# Antibody variants against a bacterial archease domain-containing protein

A lone tryptophan stands out at this site on a bacterial archease domain-containing protein, a surface made of helix, strands and loops. What follows is a ranked series of variants of an antibody Fv directed at that site. All structures and outcomes come from computation, not experiment.

Target sequence: MGSFDILEHTADIGIRAEAATLEALFEQATRGLASIIGIWRPAAGEVVRIDVTADDLGGLLVDWLSETLYLHDTRLATFAGVAVDAVRDGRAVGELRMVPLECSETEGIQVKAITYHNLSVERVDDRWVATVYFDV

Starting Fv: VH: EVQLVQSGAEVKKPGSSVKVSCKASGGTFSDYIISWVRQAPGQGLEWMGGIVIIFDFTNYAQKFQGRVTITADESTSTAYMELSSLRSEDTAVYYCARHAGQVILAYLGSWGQGTLVTVSS VL: NFMLTQPHSVSESPGKTVTISCTRSSGSFNKKFVYWYQQRPGSAPTTVIYRADKRPSGVPDRFSGSIDSSSNSASLTISGLKTEDEADYYCQSIQLSSIERVFGGGTKLTVL

A model of the two together, with the target as the first chain:
Amino acid sequence: MGSFDILEHTADIGIRAEAATLEALFEQATRGLASIIGIWRPAAGEVVRIDVTADDLGGLLVDWLSETLYLHDTRLATFAGVAVDAVRDGRAVGELRMVPLECSETEGIQVKAITYHNLSVERVDDRWVATVYFDV
Amino acid sequence: EVQLVQSGAEVKKPGSSVKVSCKASGGTFSDYIISWVRQAPGQGLEWMGGIVIIFDFTNYAQKFQGRVTITADESTSTAYMELSSLRSEDTAVYYCARHAGQVILAYLGSWGQGTLVTVSS
Amino acid sequence: NFMLTQPHSVSESPGKTVTISCTRSSGSFNKKFVYWYQQRPGSAPTTVIYRADKRPSGVPDRFSGSIDSSSNSASLTISGLKTEDEADYYCQSIQLSSIERVFGGGTKLTVL
Repeated sequence: MGSFDILEHTADIGIRAEAATLEALFEQATRGLASIIGIWRPAAGEVVRIDVTADDLGGLLVDWLSETLYLHDTRLATFAGVAVDAVRDGRAVGELRMVPLECSETEGIQVKAITYHNLSVERVDDRWVATVYFDV
Repeated sequence: EVQLVQSGAEVKKPGSSVKVSCKASGGTFSDYIISWVRQAPGQGLEWMGGIVIIFDFTNYAQKFQGRVTITADESTSTAYMELSSLRSEDTAVYYCARHAGQVILAYLGSWGQGTLVTVSS
Repeated sequence: NFMLTQPHSVSESPGKTVTISCTRSSGSFNKKFVYWYQQRPGSAPTTVIYRADKRPSGVPDRFSGSIDSSSNSASLTISGLKTEDEADYYCQSIQLSSIERVFGGGTKLTVL
């Protein structure tokens, strides 16, 4: 009988967000991601639109956060603001305020991906609650 | 350059609440991430929670969830930690600490001087 | 959650080298999430190591850190011990599922 070991290739960081609306929930989840990766400046930045679709709320949150991460990585920028205009009918639309990364910001945690691991988006009483994990 | 000055020592009765303040000077307060760490007499360090001030984003240790509230007032450059339903086991020195940089998992760089809270019947 | 176990105390003579261990009870250490703090009597803690082996500005290079995957432990090593190094030392890691900082029980270093 053989054996196996779990190799340390990645670490997951989990966040829990809650809010009264789905739009606010997506905003809080975005702020959670920004607090892990984000190095931001209190300055006016470029406004970038996000418009994503998915088959369910969990997938929609993953796609929203993945687009946020993609913009961070490819534009060499982080964000200082988020506004989610609508989350409905398998679609999330809104905008980010992006600011350029400064080269001295080496203390951030690099996020490789937004994962489906233990992903949940649930209504609890009068609030929405999300749990999402990031591969770091 | 960042200095954190905490409120003075307090003596509390079991079942009451305490609110400790942490006033920051130097730098831009809204950019800070503040953690609260306590230390019971003769014991080790215990993380309670933290706040990302610009986003008003809080995260609490599971042990304190429901009893701790961390807030910040940008107009006074002051963070607060309130602990409710106090017990004798909550007797400790409470520290605030600023994260190095603007990253939630950065090391704890600047520390306040500590606030002794004594809970006695 | 996991626990971090440190020896209660260690001692060594000035000029010598000491290593303080920190063993994680479950799950593997990730280098990105290993921190060491020094606390002198009557003072607030200060950070001496982050990301397992990095030093904040101003920390002497005689402080170093490492991870041993085979024993699932992190270590703080202080070479050229000075009497001013006499302090309590805490390791810290992250419970990633809840973004929670977890401290070891602390190690009292005595410099004889």

Binder residues carry H: for the heavy chain or L: for the light chain, and target residues have no prefix. Numbering is sequential along each chain. Each variant is built on and compared with the working design, the best so far.

## H:Gln102→Leu and H:Leu105→Tyr

In CDR-H3, H:Gln102 rests against Trp40 and H:Leu105 against Ile109. Would you expect leucine and tyrosine in their respective places to destabilise the complex?

Yes, the complex is likely destabilised. The model cannot place this variant reliably, so no contacts explain the loss, and neither mutation can be singled out.

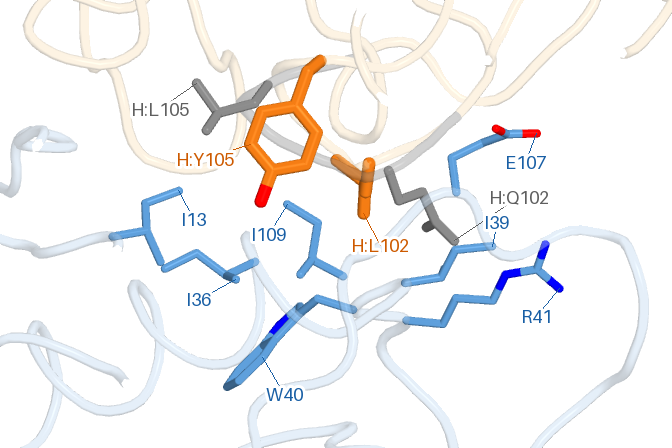
H:Gln102→Leu and H:Leu105→Tyr near Trp40 and Ile109, with old side chains gray, new ones orange and target residues blue. Each close-up shows one of several predicted models, with close polar atoms joined by dashes; the text follows the consensus of the predictions, so the two can differ.

## H:Tyr107→Arg

H:Tyr107 in CDR-H3 makes no lasting contact with the target. Does an arginine variant gain or lose affinity?

Neither: predicted affinity is about the same, and tyrosine stays. Arginine forms a salt bridge and a backbone hydrogen bond to Glu107, which H:Ala106 now touches too. However, H:Phe57 leaves Gly32 and H:Leu105 leaves Ile109, perhaps cancelling the benefit.

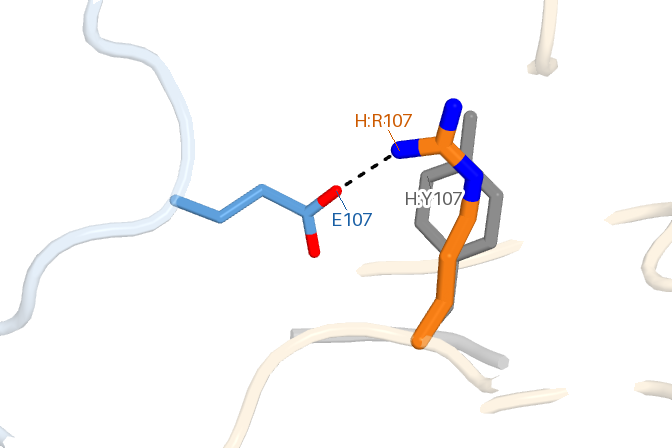
H:Tyr107→Arg beside the target's Glu107.

## H:Leu105→Arg and L:Tyr50→His

H:Leu105 lies against Ile109, while the framework residue L:Tyr50 grazes Glu107. How does this pair of mutations affect the bound state?

The bound state is predicted to be destabilised, and its geometry is uncertain. A charge beside hydrophobic Ile109 could be costly, but the histidine may also contribute.

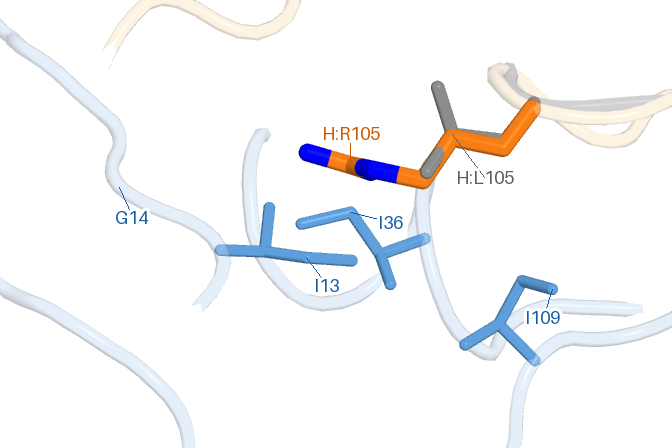
H:Leu105→Arg near Ile13, Ile36 and Ile109, with the variant laid onto the working design's pose.

## H:Gln102→Met and L:Ile99→Ala

H:Gln102 contacts Trp40, and L:Ile99 in CDR-L3 covers the strand residues Ile13 and Gly14. Is the Fv a worse binder with methionine and alanine there?

No, it is predicted to bind better, and both mutations enter the working design. Methionine only brushes Ser35, Gly38 and Trp40, and alanine keeps the Ile13 contact. The L:Ser97 backbone gains a hydrogen bond to Tyr133, while H:Leu105 loses Ile109. A smaller side chain may let CDR-L3 settle against the strands, though neither mutation is tested alone.

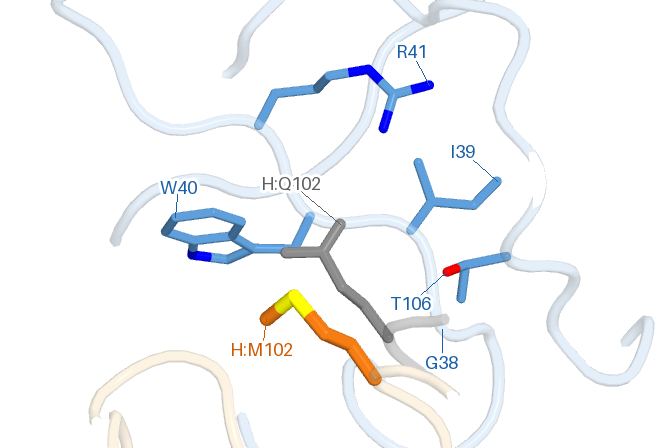
H:Gln102→Met near Gly38, Trp40 and Thr106.

## H:Val103→Ser

H:Val103 in CDR-H3 sits against the loop residue Gly108. Would you expect serine to destabilise the complex?

No, the complex is likely stabilised, and serine is carried forward. It hydrogen-bonds to the backbone of Ser35 and Ile36, and H:Leu105 regains Ile109. The gap between helix and loop probably suits a smaller residue, so the hydrogen bonds need not be the cause.

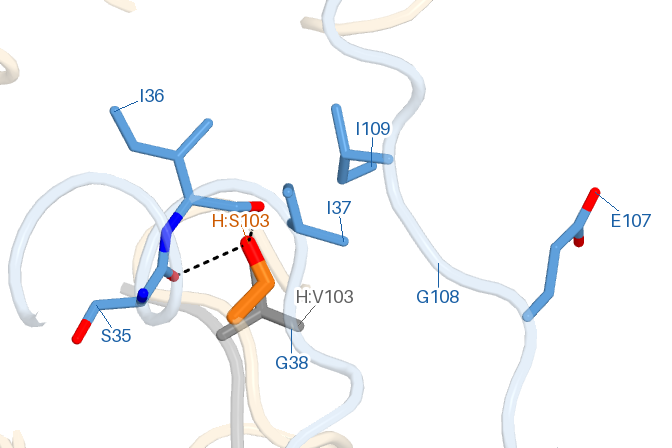
H:Val103→Ser among Ser35, Ile36 and Gly108.

## H:Ser103→Leu

H:Ser103 bonds to the helix backbone at Ser35 and Ile36. Does the variant gain or lose affinity with leucine?

It loses predicted affinity. Leucine touches Gly38, Glu107 and Gly108 instead, and L:Arg51 gains hydrogen bonds to the Glu107 and Gly108 backbone. These additions apparently cannot repay the cost of bulk in a narrow space.

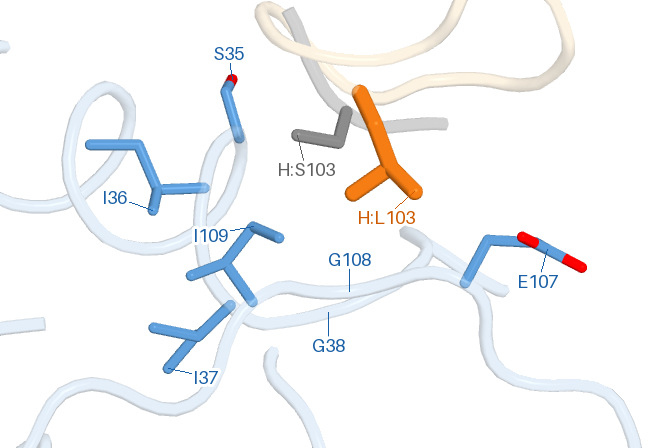
H:Ser103→Leu among Ser35, Gly38, Glu107 and Gly108.

## H:Tyr107→Arg in the updated design

H:Tyr107 still has no steady partner, but the working design now carries H:Met102, H:Ser103 and L:Ala99. What does arginine do to the bound state here?

The modelled bound state is stabilised, and arginine joins the working design. It lies against Glu107, again forming the salt bridge and backbone hydrogen bond. H:Ala106 and L:Tyr50 also close around Glu107, and H:Met102 bonds backbone to backbone with Thr106, although L:Phe33 loses Val136. The intervening mutations may let the charges pair without the earlier sacrifices.

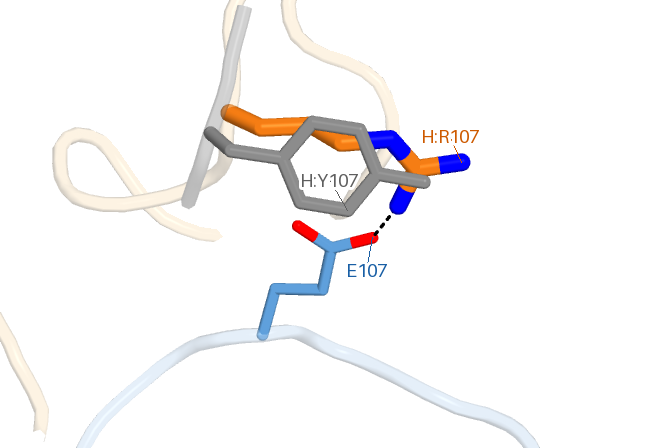
H:Tyr107→Arg with the target's Glu107.

## H:Val52→Asp and H:Ile104→His

H:Val52 in CDR-H2 skims Ser35. H:Ile104 in CDR-H3 nestles against Ser35 and Ile36, sharing a backbone hydrogen bond with Ser35. Is the Fv a worse binder after both mutations?

Yes, it is predicted to bind far worse. Aspartate hydrogen-bonds to Ser35, and histidine keeps the backbone bond but loses the packing. The Fv shifts, and the H:Met102–Thr106 bond disappears. Lost hydrophobic contact and a partly buried charge are both plausible causes.

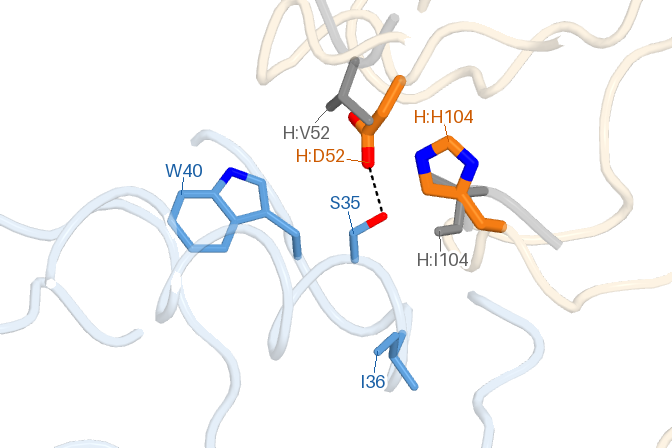
H:Ile104→His and H:Val52→Asp near Ser35, Ile36 and Trp40.

## H:Ser103→Asn and L:Leu96→Lys

H:Ser103 bonds to Ser35 and Ile36. L:Leu96 in CDR-L3 touches Ala11 and Ile13 and pairs its backbone with that of Gly14. Would you expect these mutations to destabilise the complex?

Yes, the computed destabilisation is large. Asparagine meets Ile36 and bonds to the Glu107 backbone. Lysine keeps the Gly14 bond but moves to Asp12, while H:Leu105 and L:Ala99 also lose Ile13. Uncovering that hydrophobic residue, crowding at H:103, or both could be responsible.

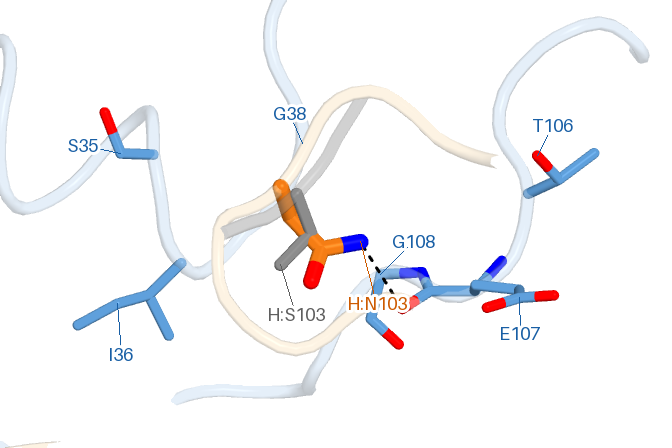
H:Ser103→Asn among Ser35, Ile36 and Glu107.

## H:Ser103→Ala

Alanine removes the hydroxyl through which H:Ser103 bonds to Ser35 and Ile36. Is affinity gained or lost?

Neither: predicted affinity is roughly conserved, and serine stays. Alanine makes only glancing contact with the helix and the Thr106–Gly108 loop, suggesting that small size matters more here than hydrogen bonding.

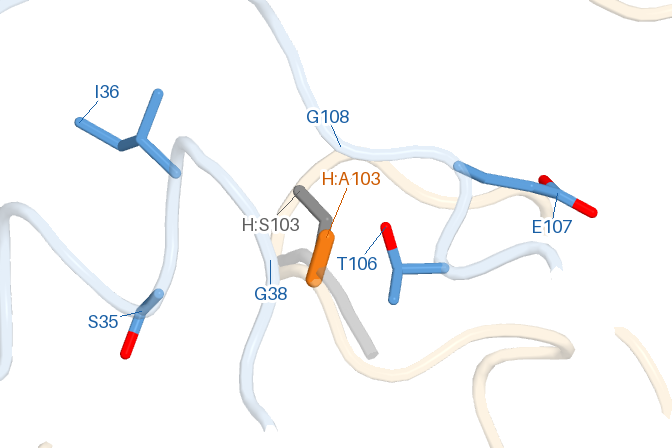
H:Ser103→Ala among Ser35, Ile36, Thr106 and Gly108.

## H:Ala106→Lys

H:Ala106 in CDR-H3 leans on Glu107. How would you characterise the effect of lysine on the bound state?

The modelled bound state is destabilised. Lysine bonds to the Glu107 backbone without forming a salt bridge. H:Arg107 loses its packing and backbone bond to Glu107, and the H:Met102–Thr106 bond goes too. The long side chain probably disturbs its neighbours' fit.

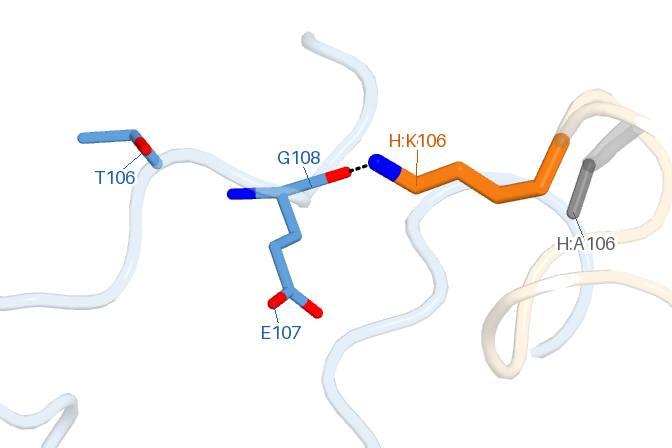
H:Ala106→Lys beside Thr106, Glu107 and Gly108.

## H:Met102→His

H:Met102 now rests on Gly38 and shares a backbone bond with Thr106. Does histidine make the Fv a worse binder?

Yes, it is expected to bind worse. Histidine touches Gly38 and Trp40 but lacks the Thr106 bond, while H:Ile104 loses its packing against Ser35 and H:Ala106 leaves Glu107. A rigid ring may seat CDR-H3 less well than flexible methionine.

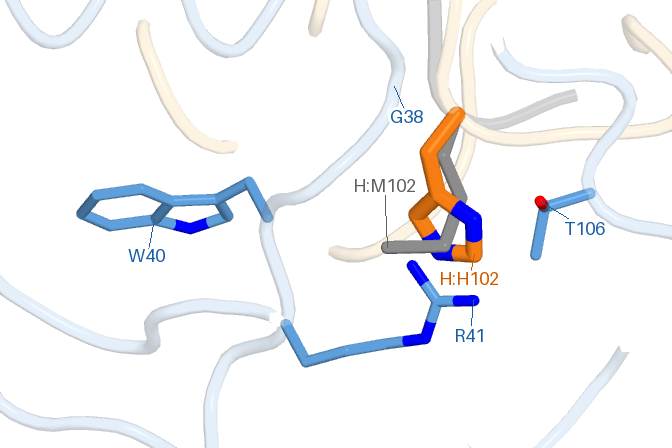
H:Met102→His near Gly38, Trp40 and Thr106.

## H:Arg107→Glu

H:Arg107 holds Glu107 through packing, a salt bridge and a backbone bond. Would you expect glutamate to destabilise the complex?

Yes, the complex is likely destabilised. The new glutamate finds no stable partner, H:Ala106 and L:Tyr50 lose Glu107, and the Thr106 bond breaks. Repulsion between like charges probably pushes the target loop away.

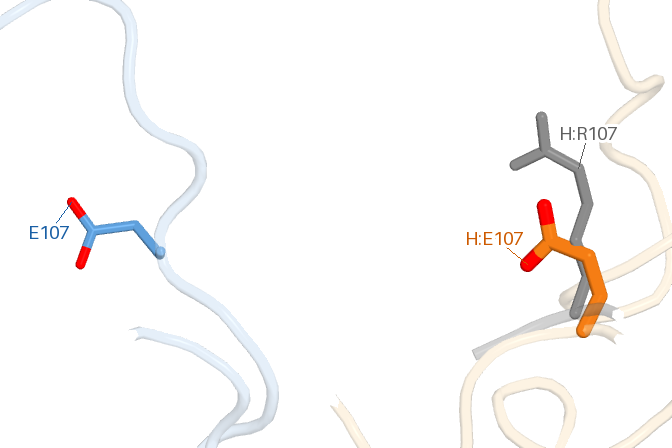
H:Arg107→Glu and the target's Glu107.

## H:Gly101→His

H:Gly101 in CDR-H3 only just reaches Thr106. Does a histidine variant gain or lose affinity?

It loses computed affinity. Histidine contacts Glu107, but the backbone bonds from H:Met102 to Thr106 and from H:Arg107 to Glu107 vanish. Glycine may leave the room these loops need to meet.

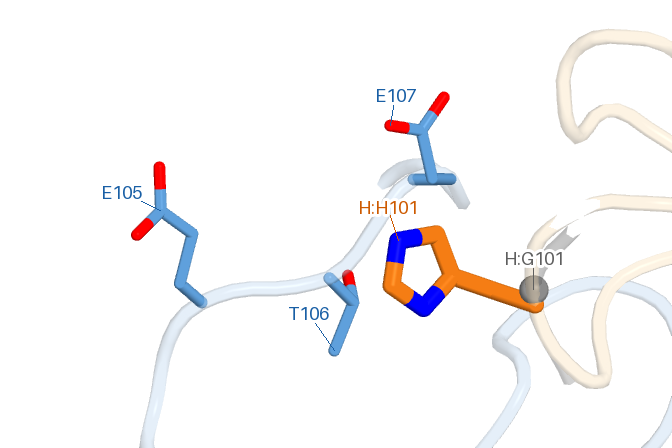
H:Gly101→His beside Glu105, Thr106 and Glu107.

## H:Ala106→Gly and H:Arg107→Tyr

Both H:Ala106 and H:Arg107 engage Glu107. What happens to the bound state with glycine and tyrosine in their places?

It is predicted to be destabilised. Neither new residue keeps hold of the target, and contacts from H:Met102 to Thr106, L:Tyr50 to Glu107 and L:Phe33 to Ile109 are lost. The missing salt bridge probably matters, though glycine's flexibility may add to the cost.

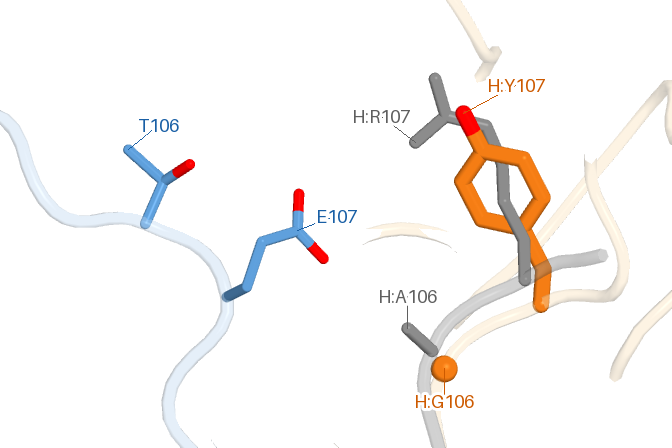
H:Arg107→Tyr and H:Ala106→Gly beside Thr106 and Glu107.

## L:Tyr50→Glu

The framework residue L:Tyr50 now lies against Glu107. Is the Fv a worse binder with glutamate there?

Yes, it is predicted to bind worse. Glutamate makes no persistent contact and the Fv shifts, losing the H:Phe57–Gly32 and H:Ala106–Glu107 contacts and the Thr106 bond. Charge repulsion and loss of the aromatic surface could each contribute.

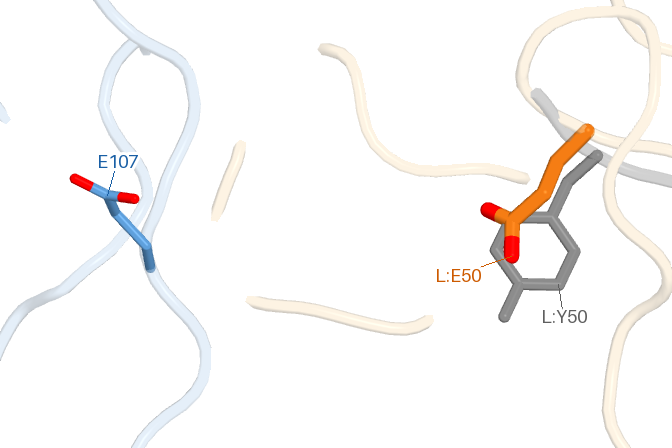
L:Tyr50→Glu beside the target's Glu107.

## What does this target want from a binder?

The best design carries H:Gln102→Met, H:Val103→Ser, H:Tyr107→Arg and L:Ile99→Ala. It is predicted to bind far better than the start, with moderate confidence in the modelled interface.

Final Fv: VH: EVQLVQSGAEVKKPGSSVKVSCKASGGTFSDYIISWVRQAPGQGLEWMGGIVIIFDFTNYAQKFQGRVTITADESTSTAYMELSSLRSEDTAVYYCARHAGMSILARLGSWGQGTLVTVSS VL: NFMLTQPHSVSESPGKTVTISCTRSSGSFNKKFVYWYQQRPGSAPTTVIYRADKRPSGVPDRFSGSIDSSSNSASLTISGLKTEDEADYYCQSIQLSSAERVFGGGTKLTVL

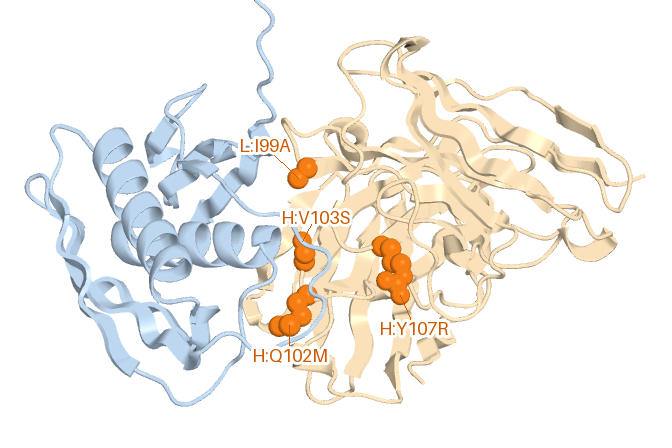
The whole final complex, with the target pale blue, the binder pale orange and side chains that differ from the start as orange spheres.

The predictions favour a CDR-H3 that fits closely between the Ser35–Ile36 helix and the Thr106–Ile109 loop. That means glycine at H:101, methionine over histidine at H:102, and a small serine or alanine at H:103. In that setting, Glu107 is best met by arginine at H:107, flanked by compact H:Ala106 and aromatic L:Tyr50.

Hydrophobic side chains appear to suit H:104, H:105 and L:96, which cover Ile36, Ile109 and Ile13, though that evidence comes only from paired mutations. The predictions argue against acidic residues facing Glu107 and against bulk at H:101, H:103 or H:106, even when it brings new contacts.